# Designing a nanobody against a putative sulfur carrier protein

Target, a putative sulfur carrier protein from Gammaproteobacteria: MSTIQVELPAALQPLADGAAVMALDGTSVGDALAALQARHLAVGQRILTRGGALREHVNIFLDEDDVRALAGLETPLAGYRRMTIVPSVAGG

Starting nanobody binder, numbered sequentially along its chain: DVQLQESGGGLVQAGGSLRLSCAASGSIFSGNAVGWWRQAPGKEREFVARISPSGGPVLADSVKGRFTISIDSAENTLALQMNRLKPEDTAVYYCFAASGRLYWGQGTQVTVSS

The predicted pose of the binder on its target:
């Protein structure tokens, strides 16, 4: 079980009561995102599909590592300090 | 389809050193997050060290200054140099790689006697 500092893009912050950063617990990226969705449903819906997969236009970084290049939602959080959520289609 | 195999474990006195190696059946140590975890009896698996695609080595606080992680590109191996070993370092050490999915080695036992 690890704690990760999750940074939200400006577009999602209103859906998280204005929070730009929050601490979430989990073993994996998927666990942390599930915790995020449990706390702020609308944020989670912008990040995950109904089936629980990461939406194609959303990128997630652990520190500076792209999660898709790692193990996706199964990627362990241990050893990372920060998770950054970045929409890839934001206005070119 | 990538297989990871650890070697270099064994019994060592406290204060001693060991060097673990992880060989891969494919080119997995370039461009991926690779590293080492360990599991002591009765405990959860614990992060030890990682080299990531975008950054240099990251080590757990408990091993900083004692362990060094490196990739030997000529040998296609991932190494963990463990110095000033303590009994608390006794565990099964696992090589791992994150490349689209998680890959784990079989583990190698490290036992540090007082």
């Amino acid at each position: 079980m690890s704690t990760i500092q999750v940074e939200l893009p400006a577009a999602l912050q209103p859906l998280a009561d204005g929070a730009a950063v929050m601490a979430l617990d989990g073993t994996s990226v998927g666990d942390a995102l599930a915790a995020l969705q449990a706390r702020h449903l609308a944020v989670g819906q912008r990040i995950l599909t109904r089936g629980g997969a990461l939406r194609e236009h959303v990128n997630i970084f652990l520190d500076e590592d792209d999660v898709r290049a790692l193990a996706g939602l199964e990627t362990p959080l241990a050893g990372y300090r920060r998770m950054t959520i970045v929409p890839s289609v934001a206005g070119g | 389809d990538v297989q990871l195999q650890e070697s270099g474990g064994g019994l060592v006195q406290a204060g001693g050193s060991l060097r673990l190696s992880c060989a891969a059946s494919g080119s997995i140590f370039s461009g991926n997050a690779v590293g080492w975890w360990r599991q002591a009896p009765g405990k959860e698996r614990e992060f030890v060290a990682r080299i990531s695609p975008s950054g240099g080595p990251v080590l757990a606080d408990s091993v900083k200054g004692r362990f060094t992680i490196s990739i030997d590109s000529a040998e296609n191996t991932l190494a963990l140099q463990m110095n000033r070993l303590k009994p608390e370092d006794t565990a099964v050490y696992y090589c791992f790689a994150a490349s689209g999915r998680l890959y784990w080695g079989q583990g190698t036992q490290v036992t540090v006697s007082s």

Every structure here is computed, and every effect comes from comparing predicted interfaces rather than from measurement.

## Design 1

In the starting binder, the first reference, Ser54 (CDR2) packs against target Glu64 and hydrogen-bonds to Asp65. In CDR3, Ala98 rests on target Leu70, and Ser99 grazes Ala69 and Leu70. Are Ser54Asp, Ala98Ser and Ser99Asn together affinity-enhancing, affinity-reducing or affinity-neutral?

They are predicted to be strongly affinity-reducing. No reliable binding pose emerges. Asp54 may repel the target's two nearby acidic residues, though no replacement is isolated.

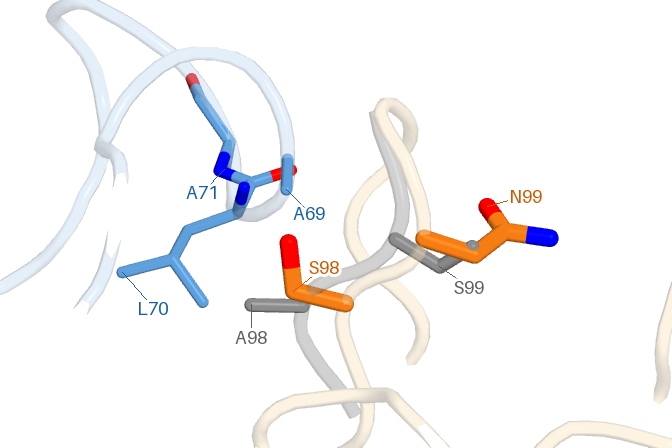
Ala98Ser and Ser99Asn are overlaid on the reference pose, with old side chains gray, new ones orange, and target Ala69, Leu70 and Ala71 blue. In every panel, a dashed line is a polar contact in that particular model; the description keeps to bonds found in a majority of the models.

## Design 2

Binder Arg50 (CDR2) hydrogen-bonds to the target backbone at Ala78 and Gly79 and lies against Gly79 and Tyr80. Ser54 engages target Glu64 and Asp65, while Arg101 (CDR3) brushes target Leu70 and Ala71. Do Arg50Leu, Ser54Tyr and Arg101Met make the association less stable?

Yes, the modelled association becomes far less stable. The binder cannot be placed confidently, perhaps because CDR2 gives up two hydrogen-bonding side chains suited to this surface.

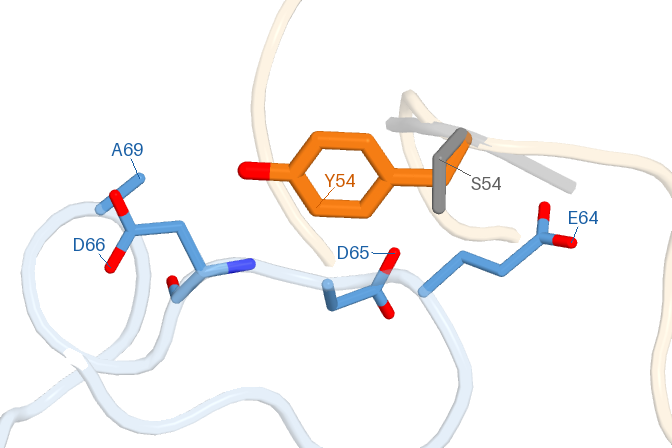
Ser54Tyr is overlaid on the reference pose beside target Glu64, Asp65, Asp66 and Ala69.

## Design 3

Binder Leu102 (CDR3) packs against target Ala71 and Pro76. Does Leu102Ser improve complementarity at the interface?

No, predicted binding worsens greatly. No dependable pose remains. Serine is probably too short to keep this packing or to reach a compensating partner.

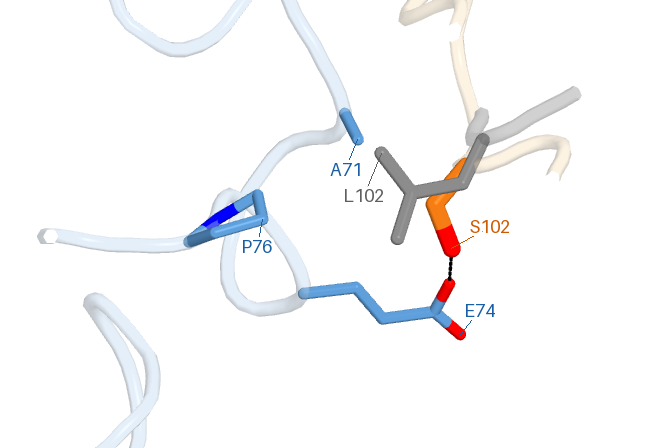
Leu102Ser appears with target Ala71, Glu74 and Pro76.

## Design 4

Binder Ser52 (CDR2) hydrogen-bonds to target Asp65, while Ala98 and Ser99 sit by target Leu70. What consequence do Ser52Glu, Ala98Val and Ser99Tyr have for binding?

Predicted binding becomes weaker. The binder moves elsewhere: Glu52 forms a salt bridge with target Arg39 but approaches the like-charged Asp25, and Val98 meets target Asp31, Ala34 and Ala35. Repulsion from target Asp65 may disfavor the original site.

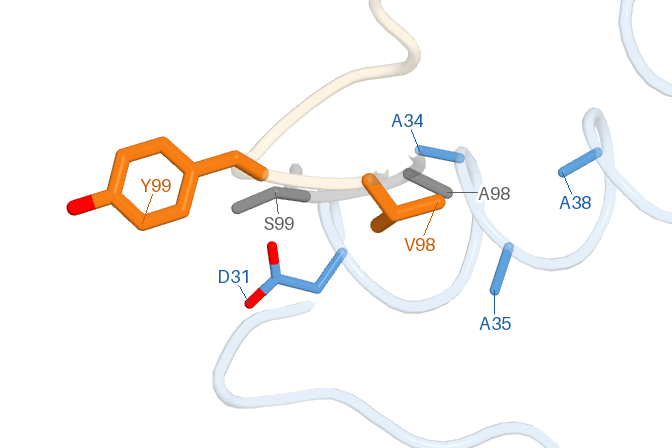
Ala98Val and Ser99Tyr appear near target Asp31, Ala34, Ala35 and Ala38, with the reference overlaid on this design's pose.

## Design 5

Binder Asn32 (CDR1) only grazes target Ala69. Does Asn32Gly reduce how well the binder holds onto the target?

No, the predicted hold becomes far firmer, and this design becomes the reference. Gly32 merely brushes target Leu70, so its own contacts do not explain the gain. Removing the side chain may let neighboring loops settle better; the backbone of binder Gly100 now hydrogen-bonds to target Ala69 as well as Leu70.

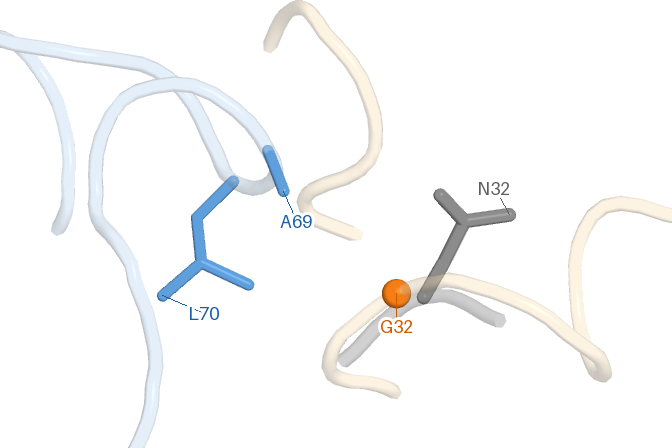
Asn32Gly appears with target Ala69 and Leu70.

## Design 6

Binder Ser54 contacts target Glu64 and Asp65, and Gly100 (CDR3) pairs with the target backbone at Ala69 and Leu70. Do Ser54Thr and Gly100Asp sacrifice binding strength?

Yes, much of the predicted strength is sacrificed. No trustworthy pose is found. Branched threonine may crowd CDR2, or aspartate may suit the acidic target site poorly.

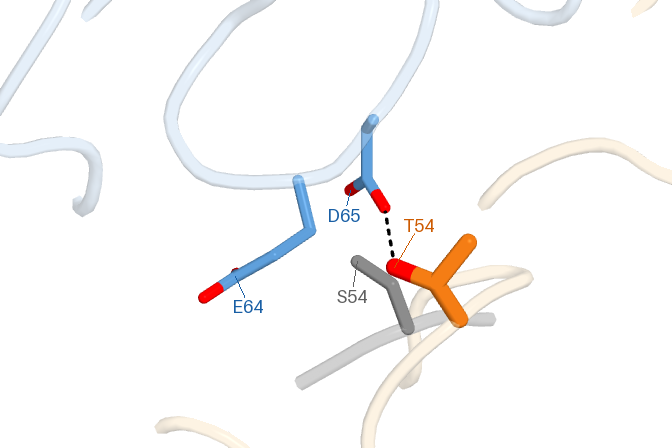
Ser54Thr appears with target Glu64 and Asp65.

## Design 7

Binder Pro53 (CDR2) rests on target Asp65, Ser54 engages target Glu64 and Asp65, and Gly100 bonds to the target backbone at Ala69 and Leu70. Do Pro53Arg, Ser54Ala and Gly100Gln enhance affinity, reduce it or leave it unchanged?

They enhance predicted affinity, and all three enter the reference. Gln100 keeps the backbone bond to target Leu70 and adds a hydrogen bond to the backbone of target Arg68. Ala54 retains only the packing against target Glu64, and Arg53 finds no steady partner. Binder Arg50 loses its bond to target Ala78, and both Arg50 and Val58 stop packing against target Gly79. The new bond, or added positive charge near an acidic loop, may outweigh these losses.

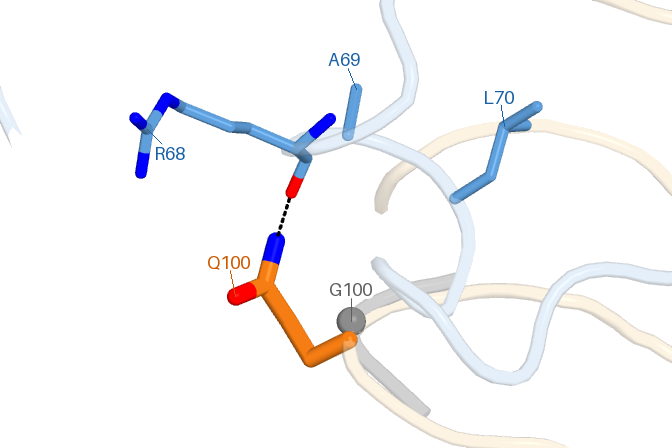
Gly100Gln appears with target Arg68, Ala69 and Leu70.

## Design 8

Binder Val58 (CDR2) skims target Gly79, while Gln100 hydrogen-bonds to target Arg68 and Leu70. Do Val58Pro and Gln100Leu destabilize the association?

Yes, the computed association is much less stable. The pose changes, leaving Pro58 without steady contact and Leu100 just reaching target Leu73 and Glu74. Proline may distort the backbone, and leucine cannot supply glutamine's side-chain hydrogen bond.

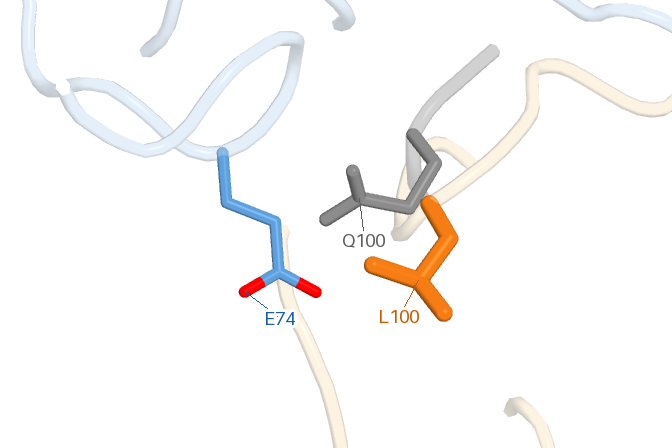
Gln100Leu appears near target Glu74, with the reference overlaid on this design's pose.

## Design 9

Binder Gln100 bonds to target Arg68 and Leu70, and Leu102 lies against target Ala71 and Pro76. Do Gln100Gly and Leu102Asn improve the fit to the target?

Yes, predicted binding improves, making this the reference. Gly100 keeps the backbone bond to target Leu70, and Asn102 hydrogen-bonds to the backbone of target Glu74. The amide plausibly reaches a partner that serine cannot, though neither replacement can take sole credit.

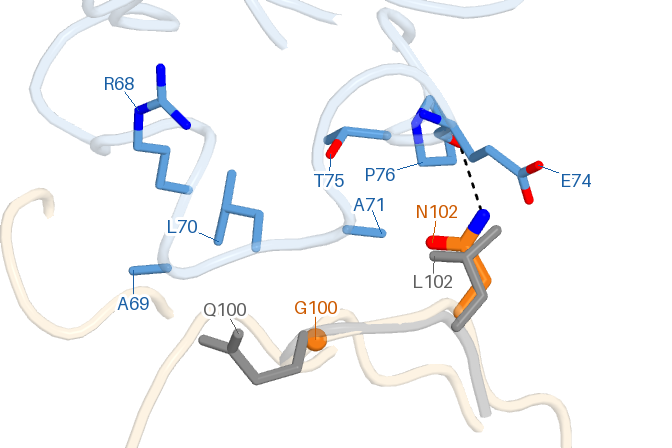
Leu102Asn and Gln100Gly appear with target Arg68, Leu70, Ala71, Glu74 and Pro76.

## Design 10

Binder Gly32 brushes target Ala69 and Leu70, Ala54 rests on target Glu64, and Gly100 bonds to target Leu70. What do Gly32Asn, Ala54Gly and Gly100Ile do to binding?

Binding is predicted to become much weaker. No convincing pose remains. Undoing the favorable Asn32Gly probably contributes, while Gly54 removes a packing methyl group and branched Ile100 may strain CDR3.

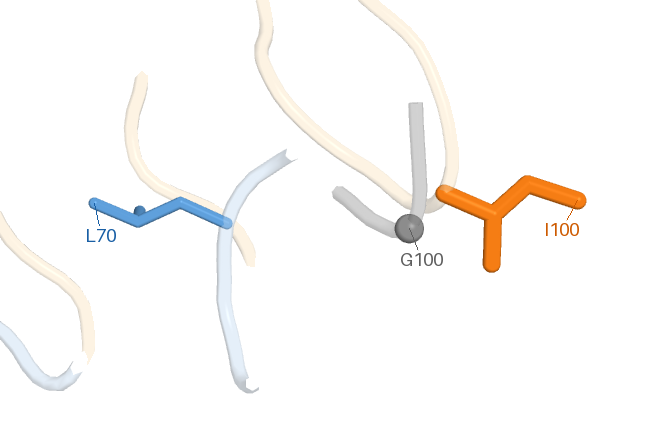
Gly100Ile appears with target Leu70.

## Design 11

Binder Gly32 lightly contacts target Ala69 and Leu70, and Ala98 packs against that same leucine. Do Gly32Lys and Ala98Val loosen the binder's hold?

Yes, the modelled hold is greatly reduced. Lys32 gains no contacts, Val98 reaches target Ala71 as well as Leu70, and binder Arg50 loses the salt bridge it makes with target Asp63 in the reference. The added bulk may nudge the binder out of alignment.

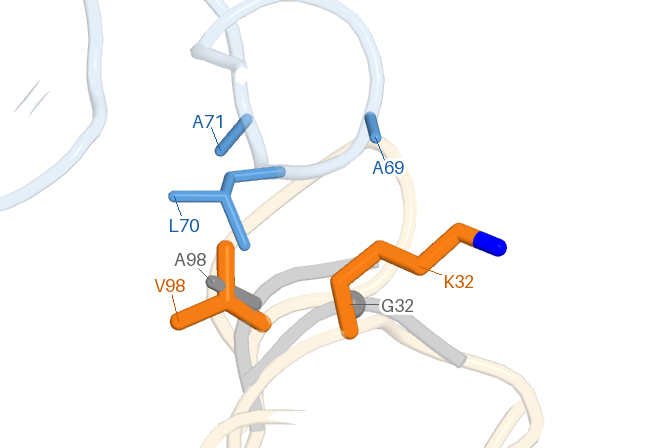
Ala98Val and Gly32Lys appear with target Ala69, Leu70 and Ala71.

## Design 12

Binder Ser52 hydrogen-bonds to target Asp65, and Ala98 sits against target Leu70. Do Ser52Tyr and Ala98Val cost binding strength?

Yes, expected strength falls sharply. The binder's placement becomes uncertain. Both replacements enlarge small interface residues, so crowding is plausible at either position.

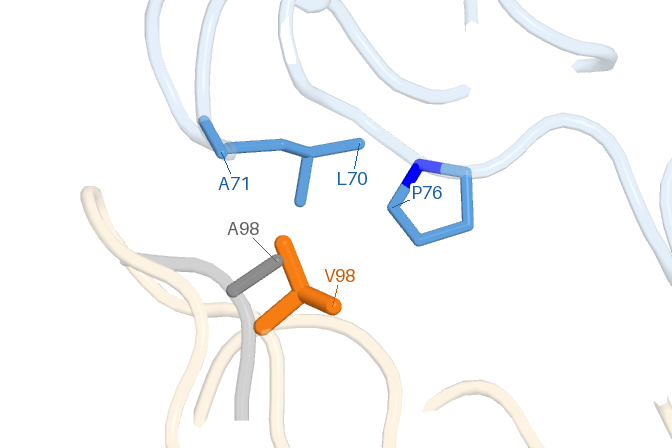
Ala98Val appears with target Leu70, Ala71 and Pro76.

## Design 13

Binder Ser52 bonds to target Asp65, while Ser99 skims target Ala69 and Leu70. Are Ser52Lys and Ser99Asn favorable, unfavorable or neutral for affinity?

They are highly unfavorable for predicted affinity. No reliable pose is found. Lysine complements the charge of target Asp65 but may be too long to reproduce serine's close hydrogen bond. Asn99 could also contribute.

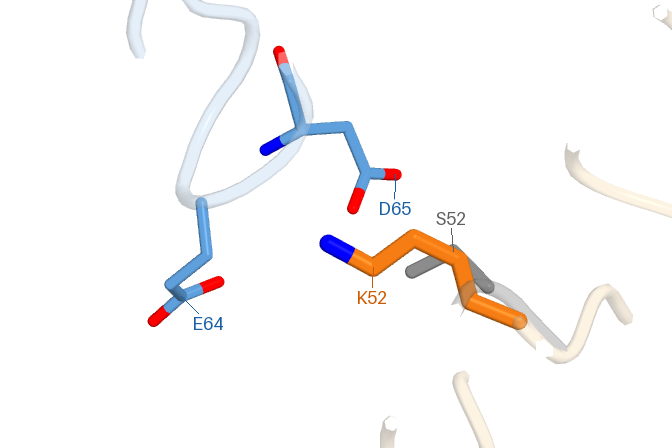
Ser52Lys is overlaid on the reference pose beside target Glu64 and Asp65.

## Design 14

Binder Arg50 forms a salt bridge with target Asp63, hydrogen-bonds to the Gly79 backbone, and both bonds to and packs against Tyr80. Does Arg50Phe make the complex less stable?

Yes, the predicted complex is far less stable. It has no well-defined pose. Phenylalanine offers bulk without charge or side-chain hydrogen-bond donors, suggesting that arginine's polar contacts anchor the binder.

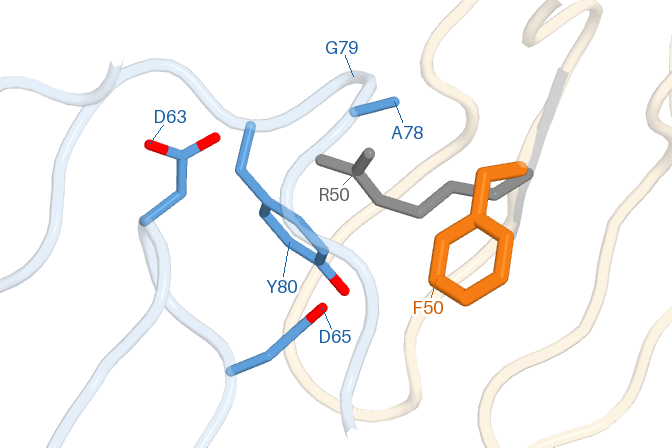
Arg50Phe is overlaid on the reference pose beside target Asp63, Asp65, Ala78, Gly79 and Tyr80.

## Design 15

Binder Ala98 rests on target Leu70, and Asn102 bonds to the backbone of target Glu74. Do Ala98Ser and Asn102Ser make the surfaces more complementary?

No, computed binding becomes far worse. Ser98 still packs against target Leu70, but Ser102 loses the hydrogen bond and only grazes target Ala71. That loss is a likely cause, although a hydroxyl beside leucine may also be costly.

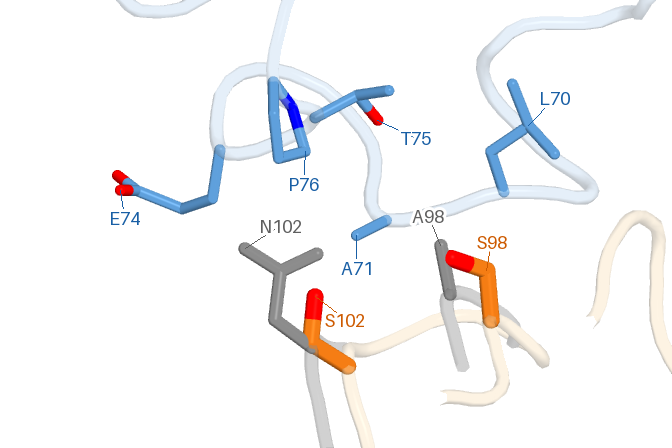
Ala98Ser and Asn102Ser appear with target Leu70, Ala71, Glu74, Thr75 and Pro76.

## Design 16

Binder Ala54 lies against target Glu64. How does Ala54Ile affect binding?

Predicted binding becomes weaker. Ile54 still packs against target Glu64, so the contacts leave the decline unexplained. A large branched side chain may fit this polar loop less comfortably.

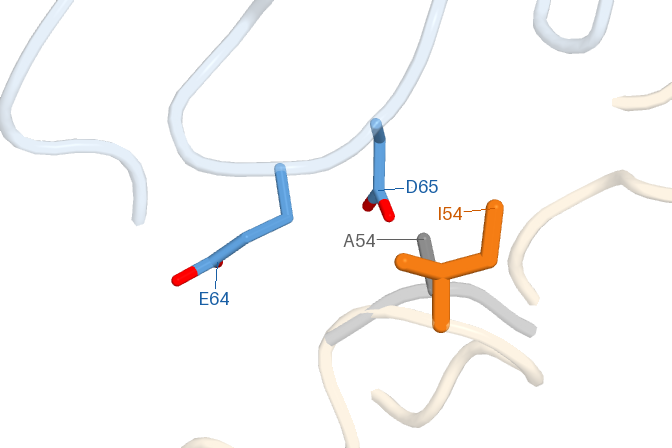
Ala54Ile appears with target Glu64 and Asp65.

## What this target wants from a binder

Design 9 is the best overall and is predicted to bind far better than the start. It carries Asn32Gly, Pro53Arg, Ser54Ala and Leu102Asn.

Its sequence: DVQLQESGGGLVQAGGSLRLSCAASGSIFSGGAVGWWRQAPGKEREFVARISRAGGPVLADSVKGRFTISIDSAENTLALQMNRLKPEDTAVYYCFAASGRNYWGQGTQVTVSS

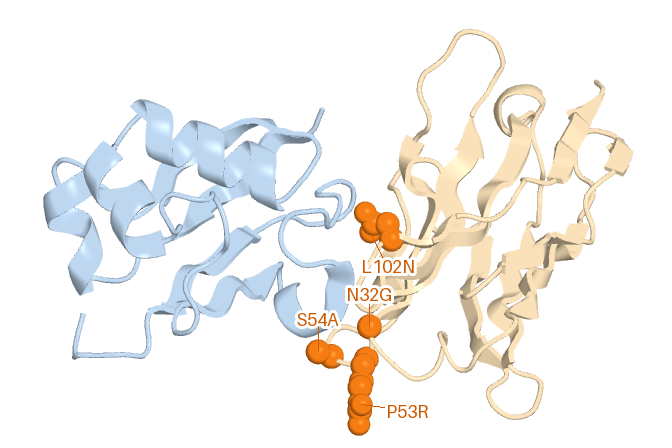
The whole final complex shows the target in pale blue and the binder in pale orange, with side chains that differ from the start as orange spheres.

In the binder's CDR2, the predictions favor Arg50 to link target Asp63, Gly79 and Tyr80, a short hydrogen-bond donor at 52 for target Asp65, and a small alanine at 54 against target Glu64. Framework aromatics Trp37, Phe47 and Phe96, never varied here, cover target Pro76, Ala78 and Gly79.

In CDR3, they favor Ala98 against target Leu70, a backbone hydrogen bond to that leucine from glycine or glutamine at 100, and Asn102 reaching the backbone of target Glu74, with leucine a packing alternative at 102. Glycine at binder position 32 gives the only gain traced to a single replacement.

The predictions disfavor phenylalanine at binder position 50, isoleucine at 54 and serine at 102, each tested alone. Charged or bulky residues at 52, and serine or valine at 98, also look best avoided, though that evidence comes only from combined replacements.